The target was a phage protein containing an ABA sandwich domain, identified in a viral metagenome. Its binding site comprised a strand, the helices on either side of it and nearby loops. The starting design was a 92-residue minibinder that paired two of its strands with the target strand and laid a helix against the first of those helices. All structures and binding effects described here were computed, not measured.

Target sequence: MKREKMTPKELVKELKKGATIILEDEETRLNRIGAEIMGWKRYGRGWSPATDLNHTAMVIEELKVKRSLWLSLRQISCKEAPWEAWFTFGGMAGGYRRTLVKPKADTIGKAIMLAAEKVWKVEKGE

Starting binder sequence: SRIFNRVRLPSGREFEFPVDVLSEEPDPAAGPNHVRLAVRTPEGEVLNLRAILLMADPGSTPPEIRRRIYRLVPDPESIRNLTAELVRLQAQ

This is the structural model for those sequences.
Amino acid sequence: MKREKMTPKELVKELKKGATIILEDEETRLNRIGAEIMGWKRYGRGWSPATDLNHTAMVIEELKVKRSLWLSLRQISCKEAPWEAWFTFGGMAGGYRRTLVKPKADTIGKAIMLAAEKVWKVEKGE
Amino acid sequence: SRIFNRVRLPSGREFEFPVDVLSEEPDPAAGPNHVRLAVRTPEGEVLNLRAILLMADPGSTPPEIRRRIYRLVPDPESIRNLTAELVRLQAQ
């Protein structure tokens, strides 16, 4: 899906019809994205792949099984954000794919979910 | 910023809207659940937006927002402010 620029006139016309503004903190956003990766339309308040590694593991497995995206996780010498994660497309024999920028975070779950968000954004065309 | 924000147009088109929420004040003269939002853009500009609060997660009160959803009130100032910012974001 390609994103075409909207003119100011087109934006005004759309905004006059109404627009929705959505505010989310990072943890809530990452948890929602995790559910979208799982293909879930609904999920409970207990779903927290950003903070619960059991839930993080479910997202990791989904990406591997359904999309051939393999997690890499590295601990680096950075006090504030020692965890770096990224997903790489598997099946490199005779081909290649790599995923995205290597996000860093202060926890393992957050780093992995930031990496998963990058996959999710590519799939949505963002 | 702790807050990741989106604007969704009626057409379904979405924009990332990476702002910090400075304040949300009730605007009861405008109607039930009406608020005035003040947000700061990454460039440091303060935008004032009028909106209707549609949904808030428990404990989601600015500045500690977990998830809140608003409908933009289409007053001229809010439209001008948001249009200018969306044009800027498209240029990036």

Each mutant was compared with the parent, the best design at that point.

## S1Q+V7L

Binder S1, at the N-terminus, had no steady target contact, and V7, in strand 1, only grazed target A19, T20 and I21. When S1Q+V7L was applied, predicted binding stayed flat. L7 packed against target A19 and I21, while Q1 brushed D25. The larger leucine appeared to fit, but the pair offered no clear advantage and was not kept.

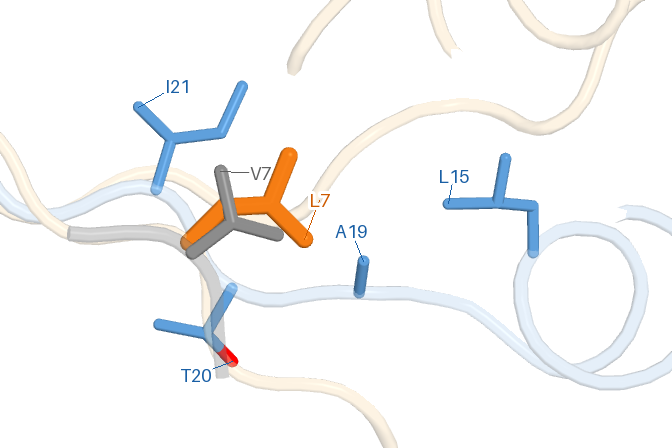
V7L beside target L15, A19, T20 and I21, with the old side chain in gray, the new one in orange and target residues in blue. Each close-up shows one of several predicted models, with close polar atoms joined by dashes; the text goes by what most predictions agree on, which may be fewer bonds.

## R68S

Binder R68, in strand 6, formed a backbone hydrogen bond with target L23. With R68S, the binder was predicted to grip the target about as well as the parent. Serine kept that bond, although binder R2 lost its backbone bond to target E26. Strand pairing uses main-chain atoms, which probably explains why the long side chain was dispensable. The parent was retained.

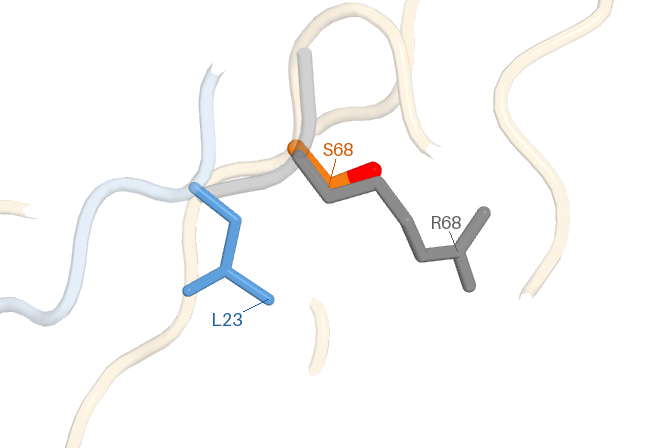
R68S beside target L23.

## E64R

Binder E64, also in strand 6, made no steady contact with the target. When the binder took on E64R, the result was a large improvement in predicted binding, and this mutant became the parent.

R64 made no steady contact either. Elsewhere, binder R6 gained packing against target R32, and L9 against target L15. Binder R67 moved away from the like charge of target R32, while E16 came closer to that of target E24. The charge reversal may have acted indirectly, but these small shifts did not explain the size of the gain.

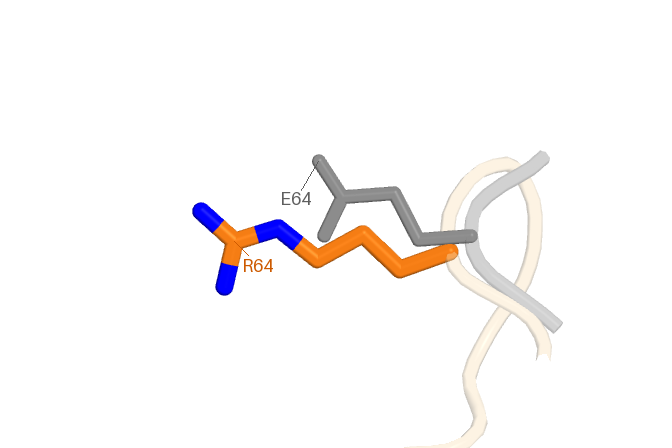
E64R, with no target residue close enough to be drawn.

## E16K

The next substitution was E16K, in strand 2. Binder E16 packed against target R29 and formed salt bridges with R29 and R32, despite lying near target E24. The outcome was a steep decline in predicted binding.

K16 had no steady target contact, and binder F4, R6 and L9 each lost some packing. The likely cause was that lysine removed the salt bridges and brought positive charge to a patch already occupied by two target arginines. The mutant was discarded.

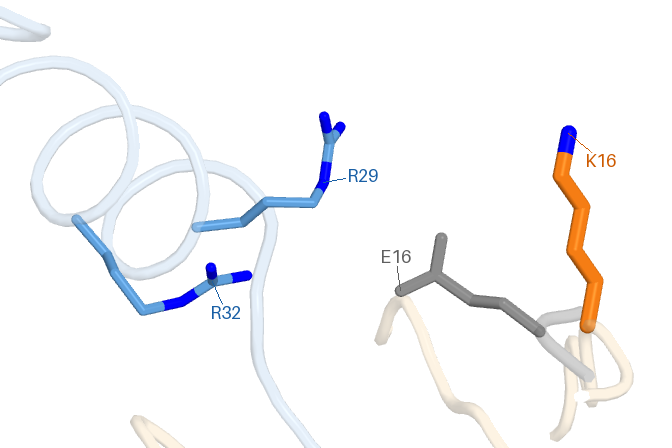
E16K beside target R29 and R32.

## N5L+P58Q

Binder N5, in strand 1, rested on target L23, and P58, in strand 5, on target R45. N5L+P58Q yielded a binder expected to grip more firmly than the parent, and both substitutions were carried forward alongside E64R.

L5 packed against target I21 as well as L23, whereas Q58 had no steady contact. Binder I3 also reached target L23, and R67 gained a hydrogen bond to target Y43 while returning near R32. Leucine plausibly suited the hydrophobic face of the target strand better than a polar asparagine, although neither substitution was tested alone.

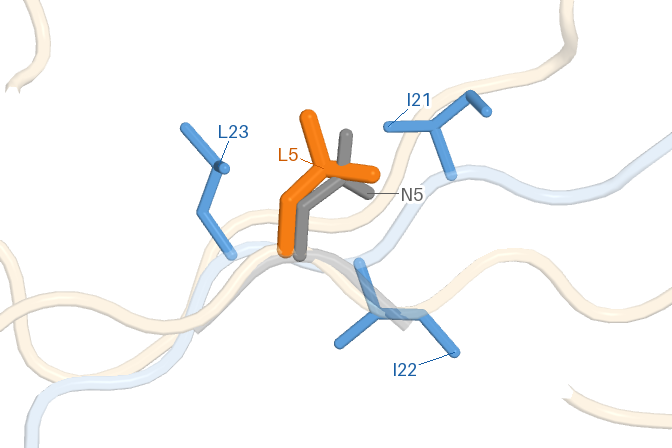
N5L beside target I21, I22 and L23.

## P10D+E16L

Binder P10, in the loop after strand 1, lay against target E14, K17 and G18, and E16 bridged target R29 and R32. P10D+E16L was judged a setback for predicted binding and was dropped.

D10 formed a backbone hydrogen bond with target G18 but no longer packed on E14 or K17, and neighbouring binder S11 lost its backbone bond to target E14. L16 still touched target R29 but could not form salt bridges. Their loss fitted the E16K result, though the altered loop may also have contributed.

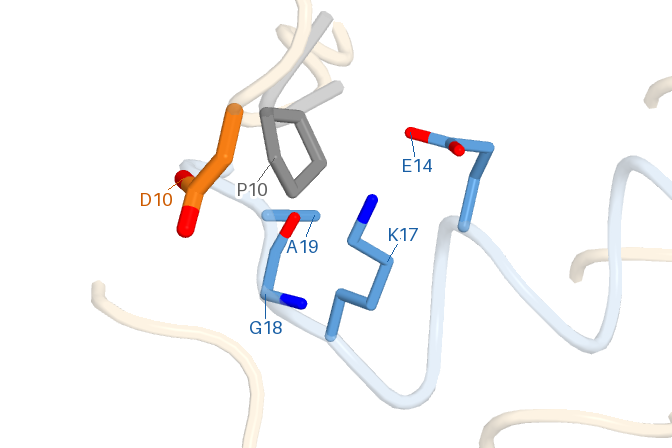
P10D beside target E14, K17, G18 and A19.

## A29F

Binder A29 sat in a loop with no steady target contact. When A29F was introduced, computed binding stayed level. F29 did not engage the target either, and no other contacts changed, suggesting that the aromatic ring had no target surface within reach. The parent was retained.

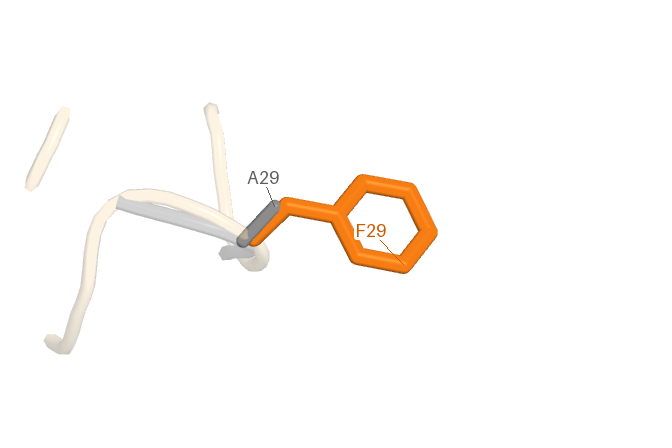
A29F, with no target residue close enough to be drawn.

## A91E

Binder A91, at the end of the helix, was in marginal contact with target K5. With A91E, the modelled grip was about the same. Glutamate can pair with lysine, but E91 only brushed target K5 and formed no salt bridge, perhaps because both residues lay near chain ends. The substitution was not kept.

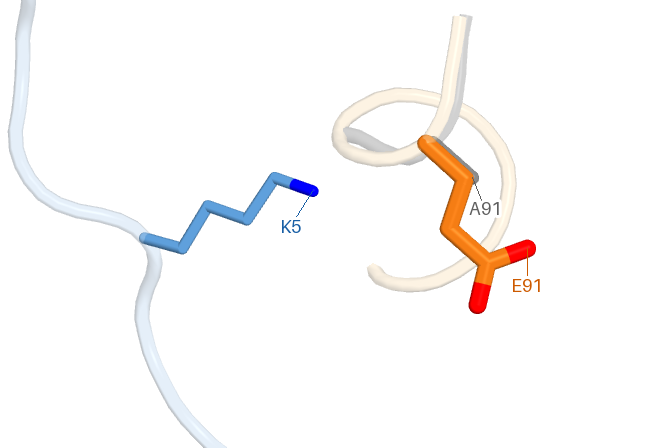
A91E beside target K5.

## R6K+R66N

Binder R6, in strand 1, made a backbone bond with target I22, packed against I22 and the like-charged R32, and formed a salt bridge with E24. Binder R66, in strand 6, hydrogen-bonded through its backbone to target D25 and T28. When the binder took on R6K+R66N, the result was a loss of predicted binding, and the mutant was rejected.

K6 kept the contacts with target I22 but lost the salt bridge, while remaining near the positive charge of R32. N66 kept only the bond to target D25, and binder R67 lost its bond to target Y43. Lysine may have lacked the reach and geometry of arginine, but the two substitutions could not be separated.

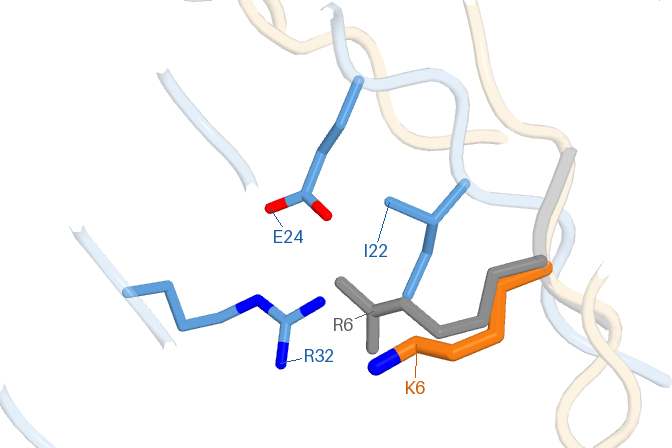
R6K beside target I22, E24 and R32.

## S1E+E16D

The next mutant was S1E+E16D. In the parent, binder S1 grazed target D25, and E16 paired with target R29 and R32. The outcome was no appreciable change in predicted binding, so the parent stood.

E1 lay near the like charges of target D25 and E26. The shorter D16 lost the salt bridge to target R32 but kept the one to R29. Taken with the lysine and leucine mutants, this suggested that an acid able to reach R29 met the main need at binder position 16.

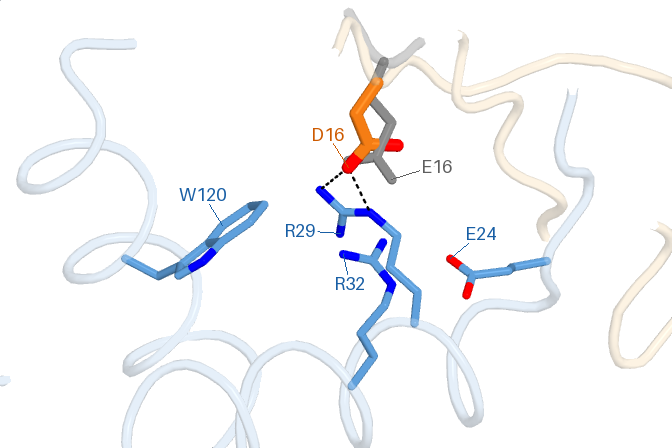
E16D beside target E24, R29, R32 and W120.

## R66Q

Binder R66 used its backbone to bond with target D25 and T28. R66Q yielded a binder predicted to hold on just as firmly, and it was not adopted. Q66 preserved both bonds, so the positive charge appeared unnecessary. This pointed toward R6K in the earlier R6K+R66N decline without settling the matter, since asparagine, unlike glutamine, had lost the bond to target T28.

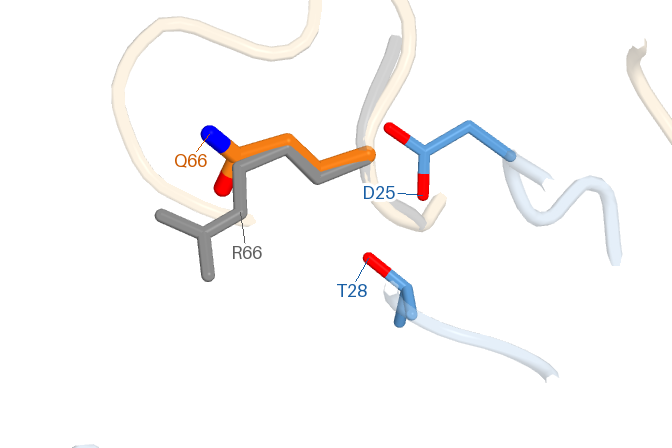
R66Q beside target D25 and T28.

## V87W+Q90V

In the binder helix, V87 packed against target P8, while Q90 lay against target K5 and M6 and hydrogen-bonded to the M6 backbone. V87W+Q90V was rated neutral for predicted binding and was not kept.

W87 covered target T7 as well as P8, but V90 lost the hydrogen bond and only skimmed M6. Binder F15 and T83 also lost some packing. The gains and losses may have cancelled, or this end of the helix may simply have been tolerant.

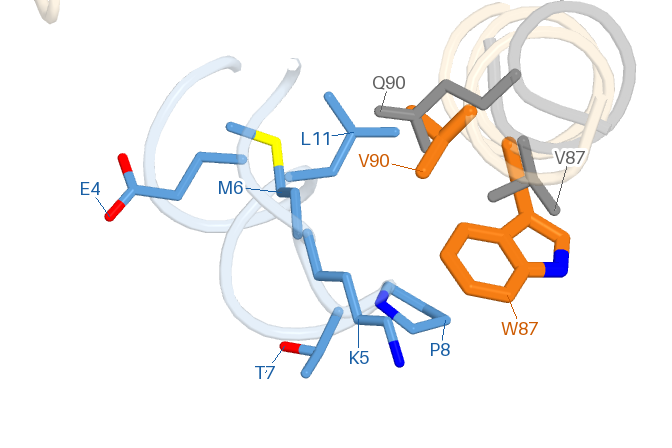
V87W+Q90V beside target E4, K5, M6, T7, P8 and L11.

## R6Y+I65Y

Binder R6 formed its salt bridge with target E24 and packed against I22 and R32, while I65, in strand 6, lightly touched target L23 and D25. When R6Y+I65Y was applied, predicted binding went down, and the parent was retained.

Y65 packed against target L23 and gained a backbone bond with D25. Y6 kept the contacts with target I22 but lost those with E24 and R32. Both mutants that replaced binder R6 thus lost this salt bridge and fared worse, which implicated the arginine, although each carried a second substitution.

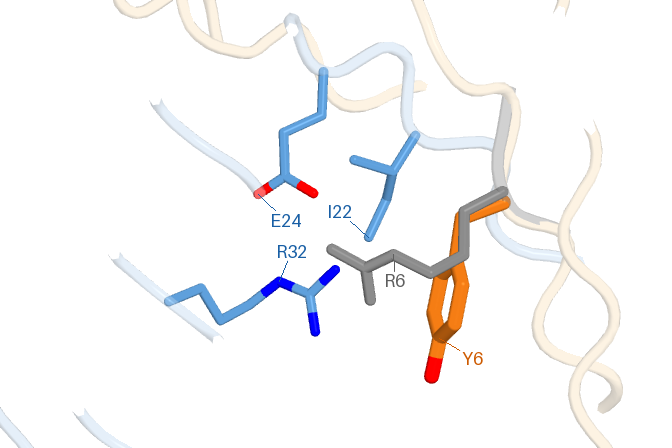
R6Y beside target I22, E24 and R32.

## L9N+R13I

Binder L9, in strand 1, packed against target M6, E14 and L15. Binder R13, in strand 2, lay against target M6 and the like-charged R3 and hydrogen-bonded to the E4 backbone. With L9N+R13I, the expected grip was about the same, and neither substitution was carried forward.

N9 traded its packing for hydrogen bonds to the backbone and side chain of target E14, and I13 kept only the contact with M6. The new bonds and the removal of a positive charge near target R3 may have offset the lost contacts.

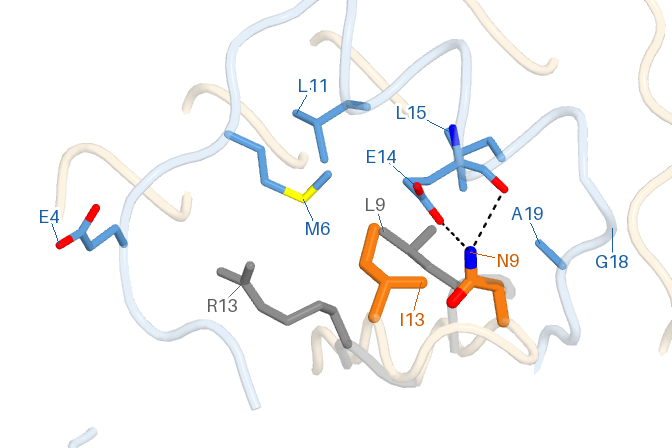
L9N+R13I beside target E4, M6, L11, E14, L15, G18 and A19.

## I65V

Binder I65 made only glancing contact with target L23 and D25. When the binder took on I65V, predicted binding was essentially unchanged. V65 packed against target L23 and E24, while binder I3 lost its packing against target E24 and D25. Both isoleucine and valine suit strands, and this conservative exchange seemed merely to redistribute contacts. The parent was retained.

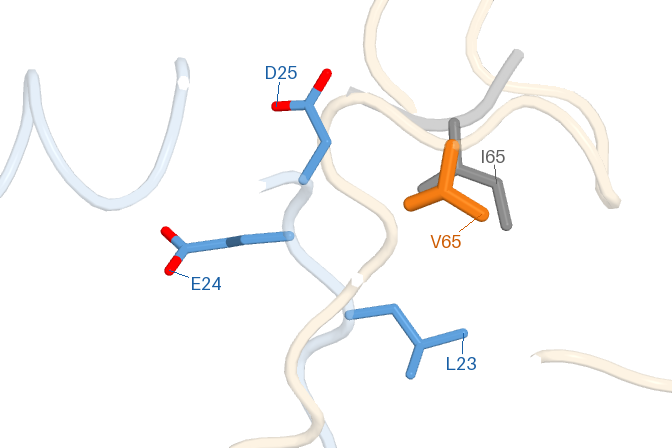
I65V beside target L23, E24 and D25.

## S1T

The next substitution was S1T, at the binder N-terminus, where serine grazed target D25. The outcome was no real change in computed binding, and the parent stood. T1 packed against target D25, and binder Q90 gained a backbone bond to target K5. Glutamine and glutamate at position 1 had also appeared in neutral mutants, suggesting that the terminus mattered little.

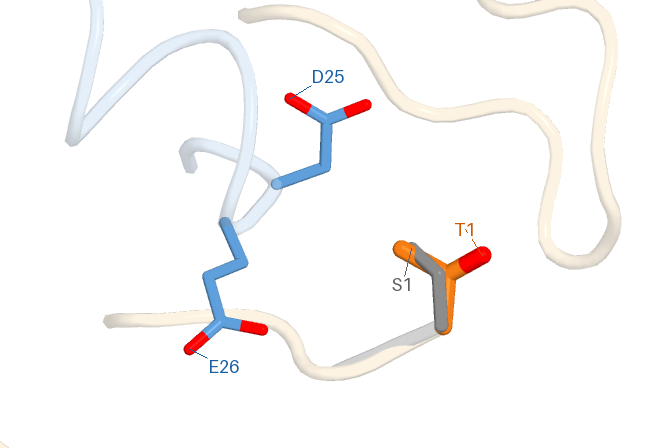
S1T beside target D25 and E26.

## Final design and target preferences

The best design combined N5L+P58Q+E64R. It was predicted to bind far better than the starting design, and its interface was modelled with confidence.

Final binder sequence: SRIFLRVRLPSGREFEFPVDVLSEEPDPAAGPNHVRLAVRTPEGEVLNLRAILLMADQGSTPPRIRRRIYRLVPDPESIRNLTAELVRLQAQ

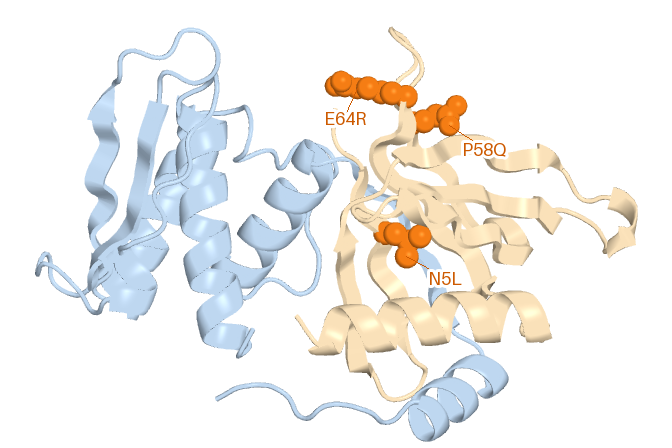
The final complex, with the target in pale blue, the binder in pale orange and side chains that differ from the start as orange spheres.

The predictions favored a binder that paired with the target backbone from A19 to E26, through binder R2, F4, R6 and R8 on one side and R66, R68, Y70 and L72 on the other. This pairing tolerated glutamine at position 66 and serine at 68. Hydrophobic side chains covered target I21 and L23, notably binder I3, L5, V7 and Y70, with leucine at position 5 part of a favored pair. Binder I79, L82, T83, L86 and V87 covered target P8, L11, V12 and L15, although that surface was little tested.

Among charged residues, the predictions favored an acid at binder position 16, facing target R29 and R32, and probably arginine at position 6, facing target E24, which binder R67 also bridged. Arginine was strongly favored over glutamate at position 64 despite making no steady contact. The clearest thing to avoid was lysine at position 16, followed by combinations that removed its acid or the salt bridge from R6. Substitutions at the binder termini and at loop position 29 brought no predicted benefit.